The starting design was an 81-residue minibinder that laid two helices against a mostly helical patch of its target, a DUF218 domain-containing protein from Alphaproteobacteria. All structures and effects described here were predicted by a model rather than measured, and real binding may differ.

Target sequence: MQHFVLTLPQATTGAIQYTDGIVVVTGGQQRLDDGLELLTAGKAERMLISGVGEGVNRAVLVQELGLDDREAGALFCCVELDFTADNTRGNAAATKQWAGEHGMRSVRLVTASYHMPRALVVFAREMPDLDIYQWAVMPEDLQIQNWWFDRAMFRLLSREYVKYLAETISI

Starting binder: MTLPERAIAILIPKFASLFKLAAELNKAPGQTPAEWYAENYPLMREVFFDALDIVEDHFGVTISEEERQRYFNQVLERLKQ

Here is the predicted structure of the unmutated complex.
Amino acid sequence: MQHFVLTLPQATTGAIQYTDGIVVVTGGQQRLDDGLELLTAGKAERMLISGVGEGVNRAVLVQELGLDDREAGALFCCVELDFTADNTRGNAAATKQWAGEHGMRSVRLVTASYHMPRALVVFAREMPDLDIYQWAVMPEDLQIQNWWFDRAMFRLLSREYVKYLAETISI
Amino acid sequence: MTLPERAIAILIPKFASLFKLAAELNKAPGQTPAEWYAENYPLMREVFFDALDIVEDHFGVTISEEERQRYFNQVLERLKQ
């Protein structure tokens, strides 16, 4: 547990390598903002938003995220929405199909830092030949180094650890 | 051992180590670790039972209340080191 938390990926700060695609696993506005910024900066040709909720569409996203014209253009030209995934395995299946349809060899996976270890295990298992690059998003309101003092964060991280363990021991 | 049993066997020492760390960081001046564990027994049990819920859901098994308490007692035994 302690090692798992201490080794969670930090927010990415280095040079950003080009990838064929970006995959955002939904779970917060900051993940979508980061994905769109990467896309509009030319860090990939296409983006998938996996696990989109009922009633969400591109127009709703423009309004809810307050997208400027550049970001909105990218959203309409180059972003696909996946409504089918309801868990991490579903996200991986949608990504596999999408990456295959576009002949992709690399993707950048955008998700919360606390979820990244479990997401990577599931994605690598489903797509062993796809190069997966991490983009970890740190929640603004929470700091992981203080997790044992915050009961909500303690429960969140312990649950993510147990789910991660369950995925790794299945083999 | 079954896969869910293997998962639980790994979790027991991990949660014991976690609760020891939580005690060292949160106990009052002069409070012993044992006093902290007694004060926080409901929280520790709730957190560990949440972990068992996840094992149930992932592996599609049922862990009875009696079994849950037996596993948690093993965590408590490790706190006594």

Binder helix 1 presented a greasy stripe, including L11, F15, L18 and F19, to the target's M1, W147, F154, V162 and L165. Helix 2 ran from target R151 to S170, with the binder's E46 and D50 forming salt bridges to target R155 along the way.

## Mutant 1: I54W

Binder I54, on helix 2, nestled among target R159, V162 and K163. When introduced into this binder, I54W impaired predicted binding. The model could not place the mutant reliably, so there were no new contacts to read, but tryptophan was probably too bulky for the spot. The starting design remained the running best.

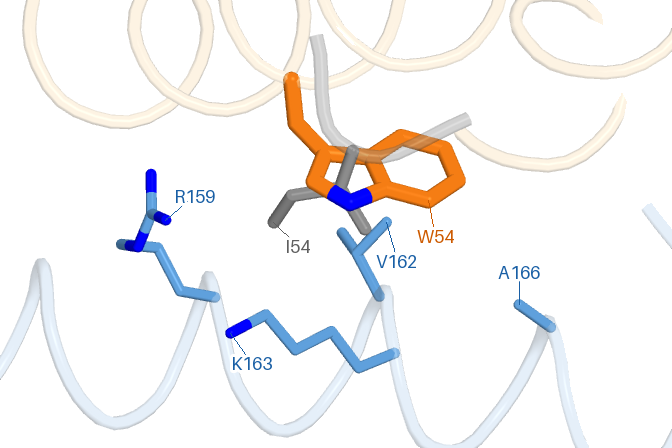
I54W beside target R159, V162, K163 and A166, with the old side chain gray, the new one orange and target residues blue. Here and below, any dashes link polar atoms that lie close in one sampled model; the description keeps to bonds found in a majority of the models.

## Mutant 2: L25K and L43F

On helix 1, L25 touched target W148 and F149, while L43 on helix 2 touched target R151. Given L25K and L43F, predicted binding rose sharply, and this mutant became the running best.

K25 kept the same aromatic neighbors, and F43 reached target F154 as well as R151. Binder N40 also gained a hydrogen bond to R151. The new ring may have filled the interface better while lysine suited its watery edge, but neither mutation was tested alone.

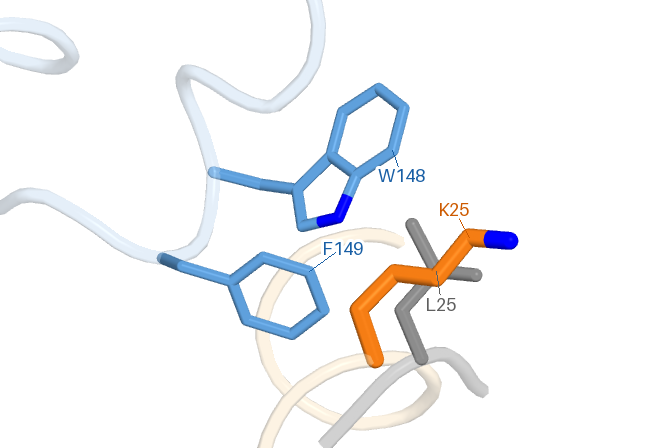
L25K with target W148 and F149.

## Mutant 3: A22S and D50E

A22 on helix 1 rested against target F154, and D50 on helix 2 formed salt bridges with target R155 and R159. Basically, A22S and D50E together pushed predicted binding nowhere, and neither was kept. S22 only grazed target W148 and F154, while E50 bridged to R155 alone. Both were modest changes, and retaining the negative charge may have been enough.

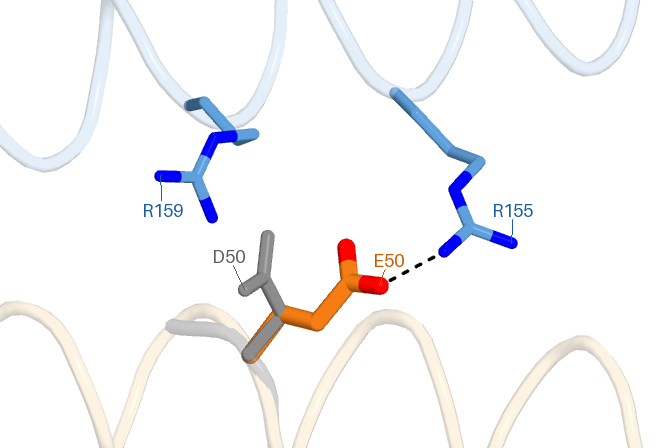
D50E with target R155 and R159.

## Mutant 4: L18A

L18, on helix 1, lay against target M1, W147 and F154. Introducing L18A had essentially no effect on modelled binding, so leucine stayed. The alanine touched target F4 and F154, and binder K14 picked up target H3 and F4, including a hydrogen bond to the H3 backbone. These contacts may have offset the lost hydrophobic surface.

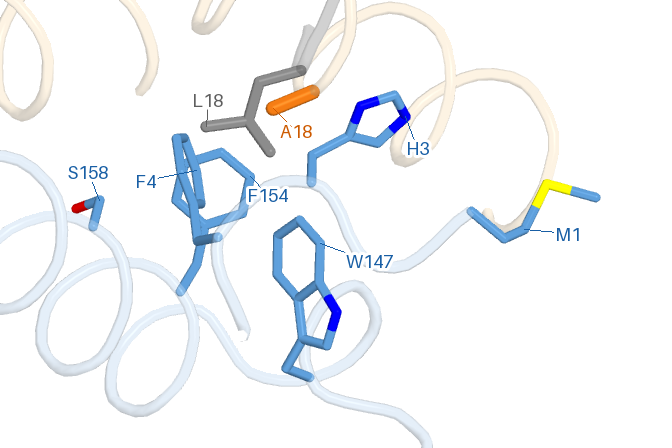
L18A with target M1, H3, F4, W147 and F154.

## Mutant 5: F43E and I54W

On helix 2, F43 contacted target R151 and F154, and I54 contacted target R159, V162 and K163. With F43E and I54W, computed binding dropped steeply, and the pair was discarded.

No dependable pose emerged. I54W had already hurt on its own in the starting design. Trading a ring for a charge at 43 plausibly added to the damage, though its share cannot be separated out.

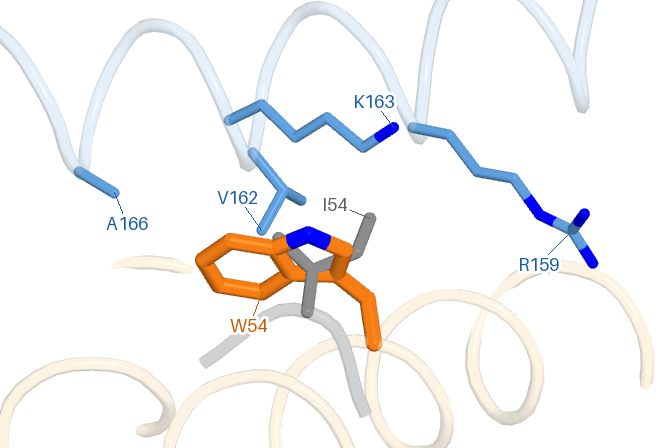
I54W with target R159, V162, K163 and A166.

## Mutant 6: V47Y

V47, a small branched residue on helix 2, leaned on target F154. V47Y pushed predicted binding downward and was not kept.

The tyrosine touched target W148, R151 and F154 and hydrogen-bonded to the W148 backbone. But the binder shifted, and its F15 lost target S158 and V162. Making room for the large ring probably cost more than the new contacts returned.

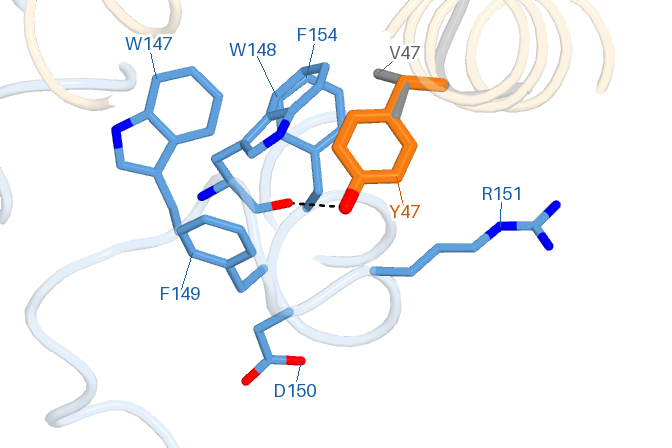
V47Y near target W148, R151 and F154, with the old binder laid onto the new pose.

## Mutant 7: K14E

K14, on helix 1, only brushed target Y161. When introduced into this binder, the charge reversal K14E improved predicted binding, and it joined the running best.

The glutamate settled against Y161 and hydrogen-bonded to the backbone of target M1. An acid may suit this spot because the modelled target chain begins there, and the wider site is rich in positive charge.

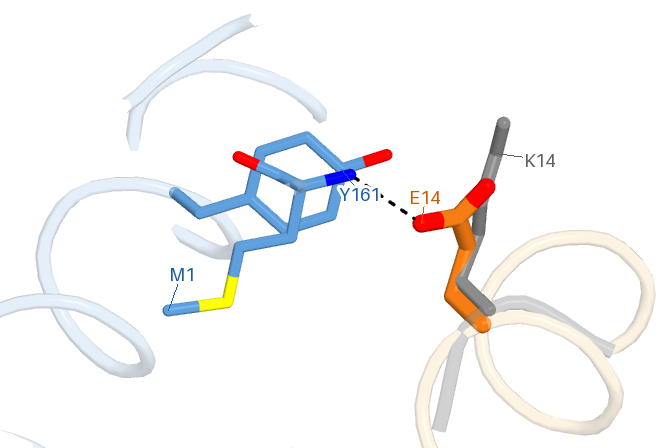
K14E with target M1 and Y161.

## Mutant 8: N26E

N26, on helix 1, hydrogen-bonded to the backbone of target W148 and touched target F149. Given N26E, expected binding stayed level, and asparagine was retained. The glutamate still touched F149 but exchanged the hydrogen bond for a salt bridge with target R151, apparently an even trade.

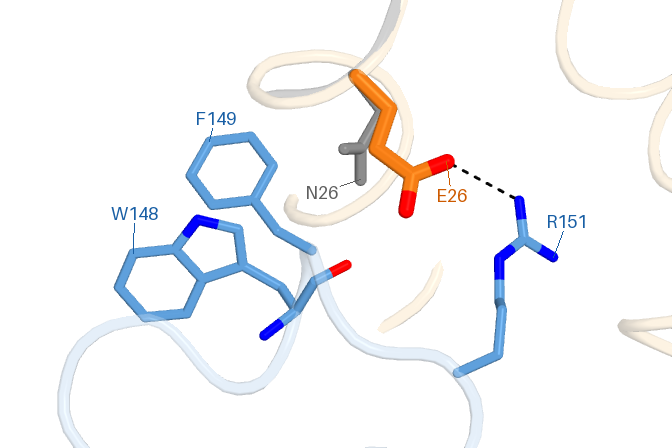
N26E with target W148, F149 and R151.

## Mutant 9: E14W and V47F

Binder E14 held the backbone of target M1 and touched target Y161, while binder V47 sat against target F154. Together, E14W and V47F pushed predicted binding far downward, and both were dropped.

W14 contacted target M1, S158 and Y161 but lacked the backbone hydrogen bond. F47 contacted target F154 and R155. Crowding at 47 would fit the V47Y result, but losing the glutamate could have mattered as much.

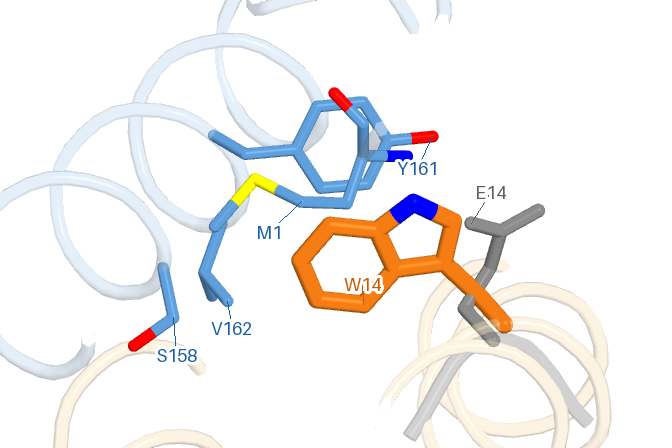
E14W with target M1, S158, Y161 and V162.

## Mutant 10: F15Y

F15, on helix 1, lay over target S158 and V162. Adding a hydroxyl through F15Y had no clear effect on computed binding, so the running best stood. The tyrosine stayed against V162 and hydrogen-bonded to S158. That bond may have only repaid the cost of taking the hydroxyl out of water.

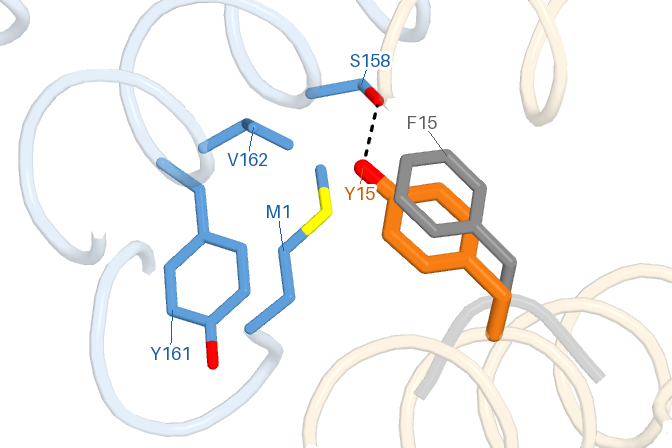
F15Y with target M1, S158, Y161 and V162.

## Mutant 11: H58I

H58, late in helix 2, touched target A166 and E167 and hydrogen-bonded to both the A166 backbone and target S170. Given H58I, predicted binding fell sharply, and histidine stayed.

Isoleucine touched target K163 and A166, but its side chain cannot form hydrogen bonds. Binder F15 and A51 also lost target V162, suggesting that the histidine's polar contacts had helped seat the surrounding interface.

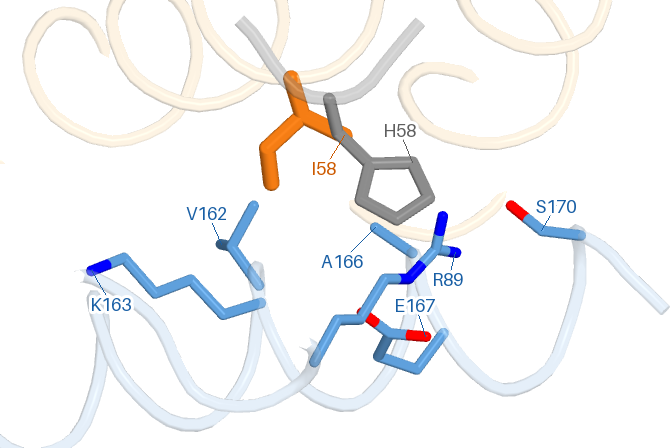
H58I with target K163, A166, E167 and S170.

## Mutant 12: S17P

S17, on helix 1, had no consistent contact with the target. Basically, S17P moved modelled binding neither up nor down, and it was not kept. The proline just skimmed target Q2. Proline usually strains a helix, and the contacts do not explain why it was tolerated here.

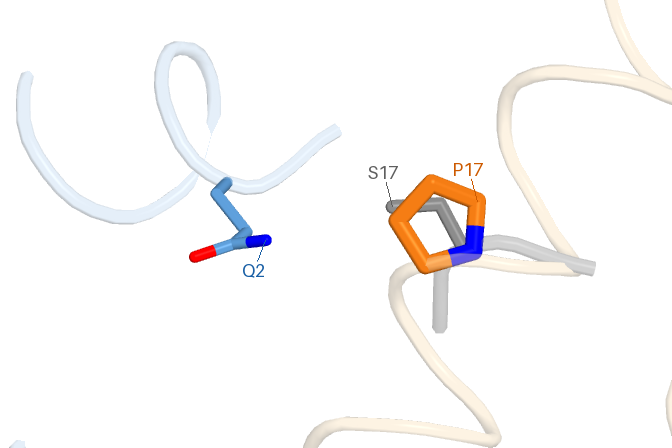
S17P with target Q2.

## Mutant 13: F43R

In the running best, binder F43 sat among target R151, F154 and R155. When introduced, F43R severely impaired predicted binding and was discarded.

The arginine turned instead to target W148 and F149, hydrogen-bonding to the W148 backbone, and binder F15 lost target S158 and V162. A positive charge was probably unwelcome between the target's arginines, where a neutral ring had fitted.

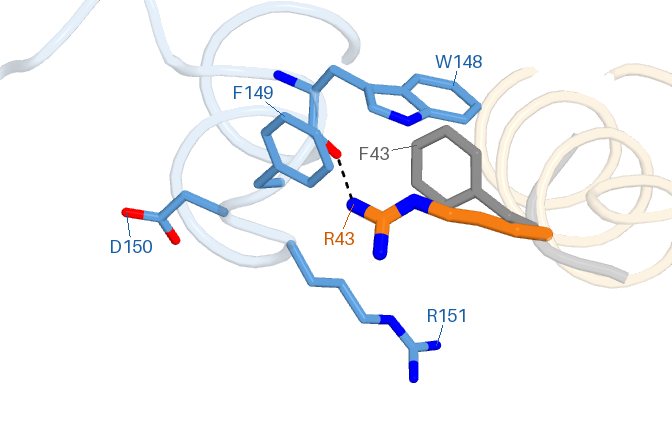
F43R near target W148, F149, D150 and R151, with the old binder laid onto the new pose.

## Mutant 14: L18A

Binder L18 still touched target M1, W147 and F154, but the design now carried E14 one helical turn away. Given L18A, predicted binding rose, making this the running best.

A18 kept M1 and F154, while binder F15 gained target M1 and binder L21 gained target W148. The smaller side chain may have let helix 1 settle closer. Since the same mutation was neutral alongside K14, its benefit seems to have depended on K14E.

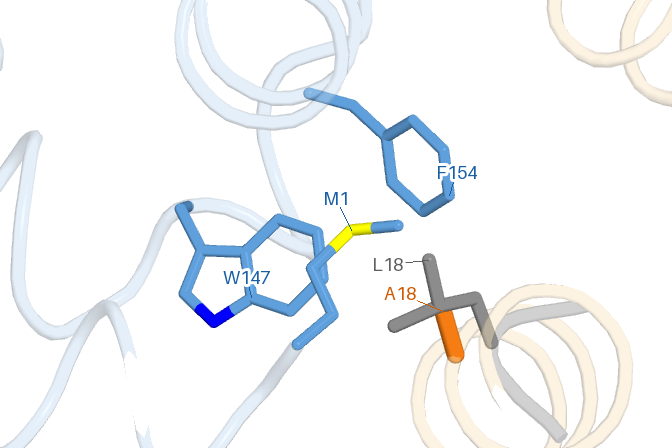
L18A with target M1, W147 and F154.

## Mutant 15: F43W

Binder F43 again began against target R151, F154 and R155. F43W pushed computed binding nowhere in particular, so phenylalanine stayed. Tryptophan kept R151 and F154 but lost R155, which gained a salt bridge with binder D50. Unlike the charged replacements, it preserved an aromatic face, which is probably what this position needed.

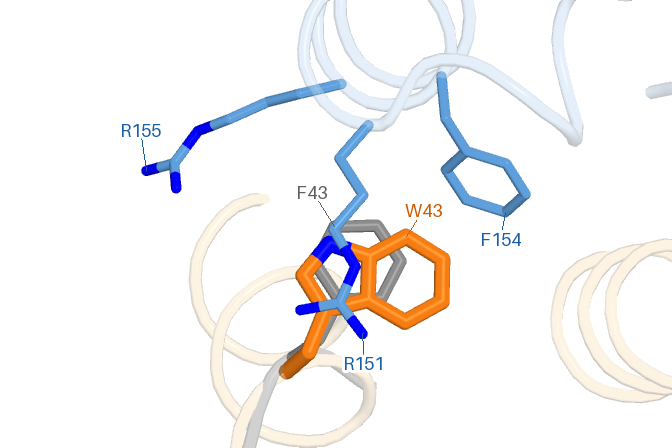
F43W with target R151, F154 and R155.

## Mutant 16: A22I

A22, on helix 1, made only glancing contact with target W148 and F154. Introducing A22I left expected binding about the same, and it was not carried forward. Isoleucine pressed against target W147, W148 and F154, but binder A18 lost target M1 and binder N26 lost target F149. The gains and losses may have cancelled.

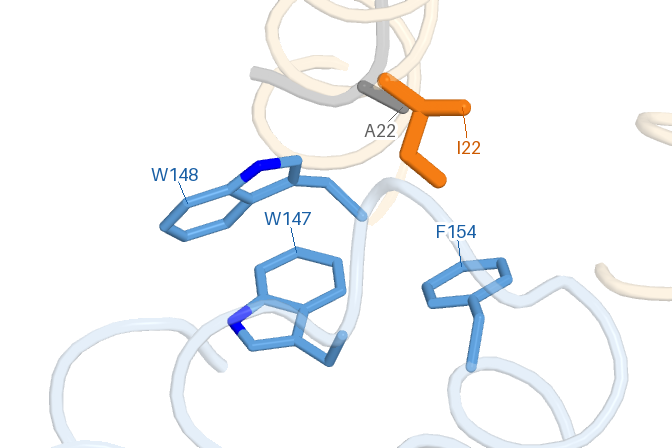
A22I with target W147, W148 and F154.

## Mutant 17: E46Y

E46, on helix 2, formed a salt bridge with target R155. With E46Y, predicted binding stayed level, leaving the running best unchanged. The tyrosine lay against R155 and hydrogen-bonded to it, while binder D50 took over the salt bridge, perhaps compensating for the missing charge.

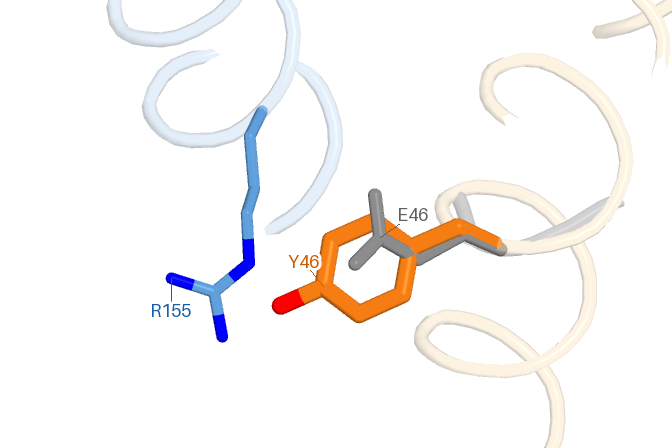
E46Y with target R155.

## The resulting design

The best design overall was mutant 14, which carried K14E, L18A, L25K and L43F. Its interface was modelled with confidence, and its predicted binding was far better than that of the start.

Final binder: MTLPERAIAILIPEFASAFKLAAEKNKAPGQTPAEWYAENYPFMREVFFDALDIVEDHFGVTISEEERQRYFNQVLERLKQ

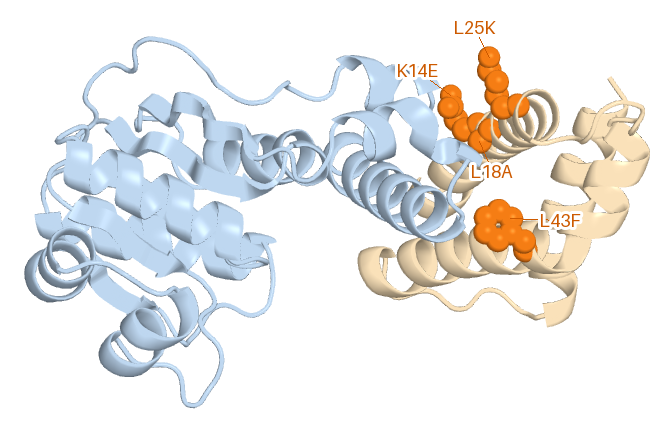
The whole final complex, with the target pale blue, the binder pale orange and the side chains that differ from the start as orange spheres.

## What this target wants

The predictions favor a hydrophobic center over target F154, V162 and L165, supplied by binder L11, F15, F19, V47, A51 and I54. They favor an aromatic ring at binder position 43, against target R151 and F154, with phenylalanine and tryptophan doing about equally well. Lysine at 25 is compatible with this arrangement, though its own contribution is unknown.

Around that center, the predictions favor well-placed polar groups: binder H58 bonding to target A166 and S170, and binder E14 reaching the backbone of target M1. With E14 present, alanine is preferred to leucine at 18. Binder E46 and D50 complement target R155 and R159, although tyrosine can stand in at 46.

The changes to avoid, by these predictions, are charge at binder position 43, large rings at 47, tryptophan at 54 and loss of the hydrogen bonds at 58. Extra contacts at 15 or 22 brought no computed gain, so a new contact is best judged together with what happens to the rest of the interface.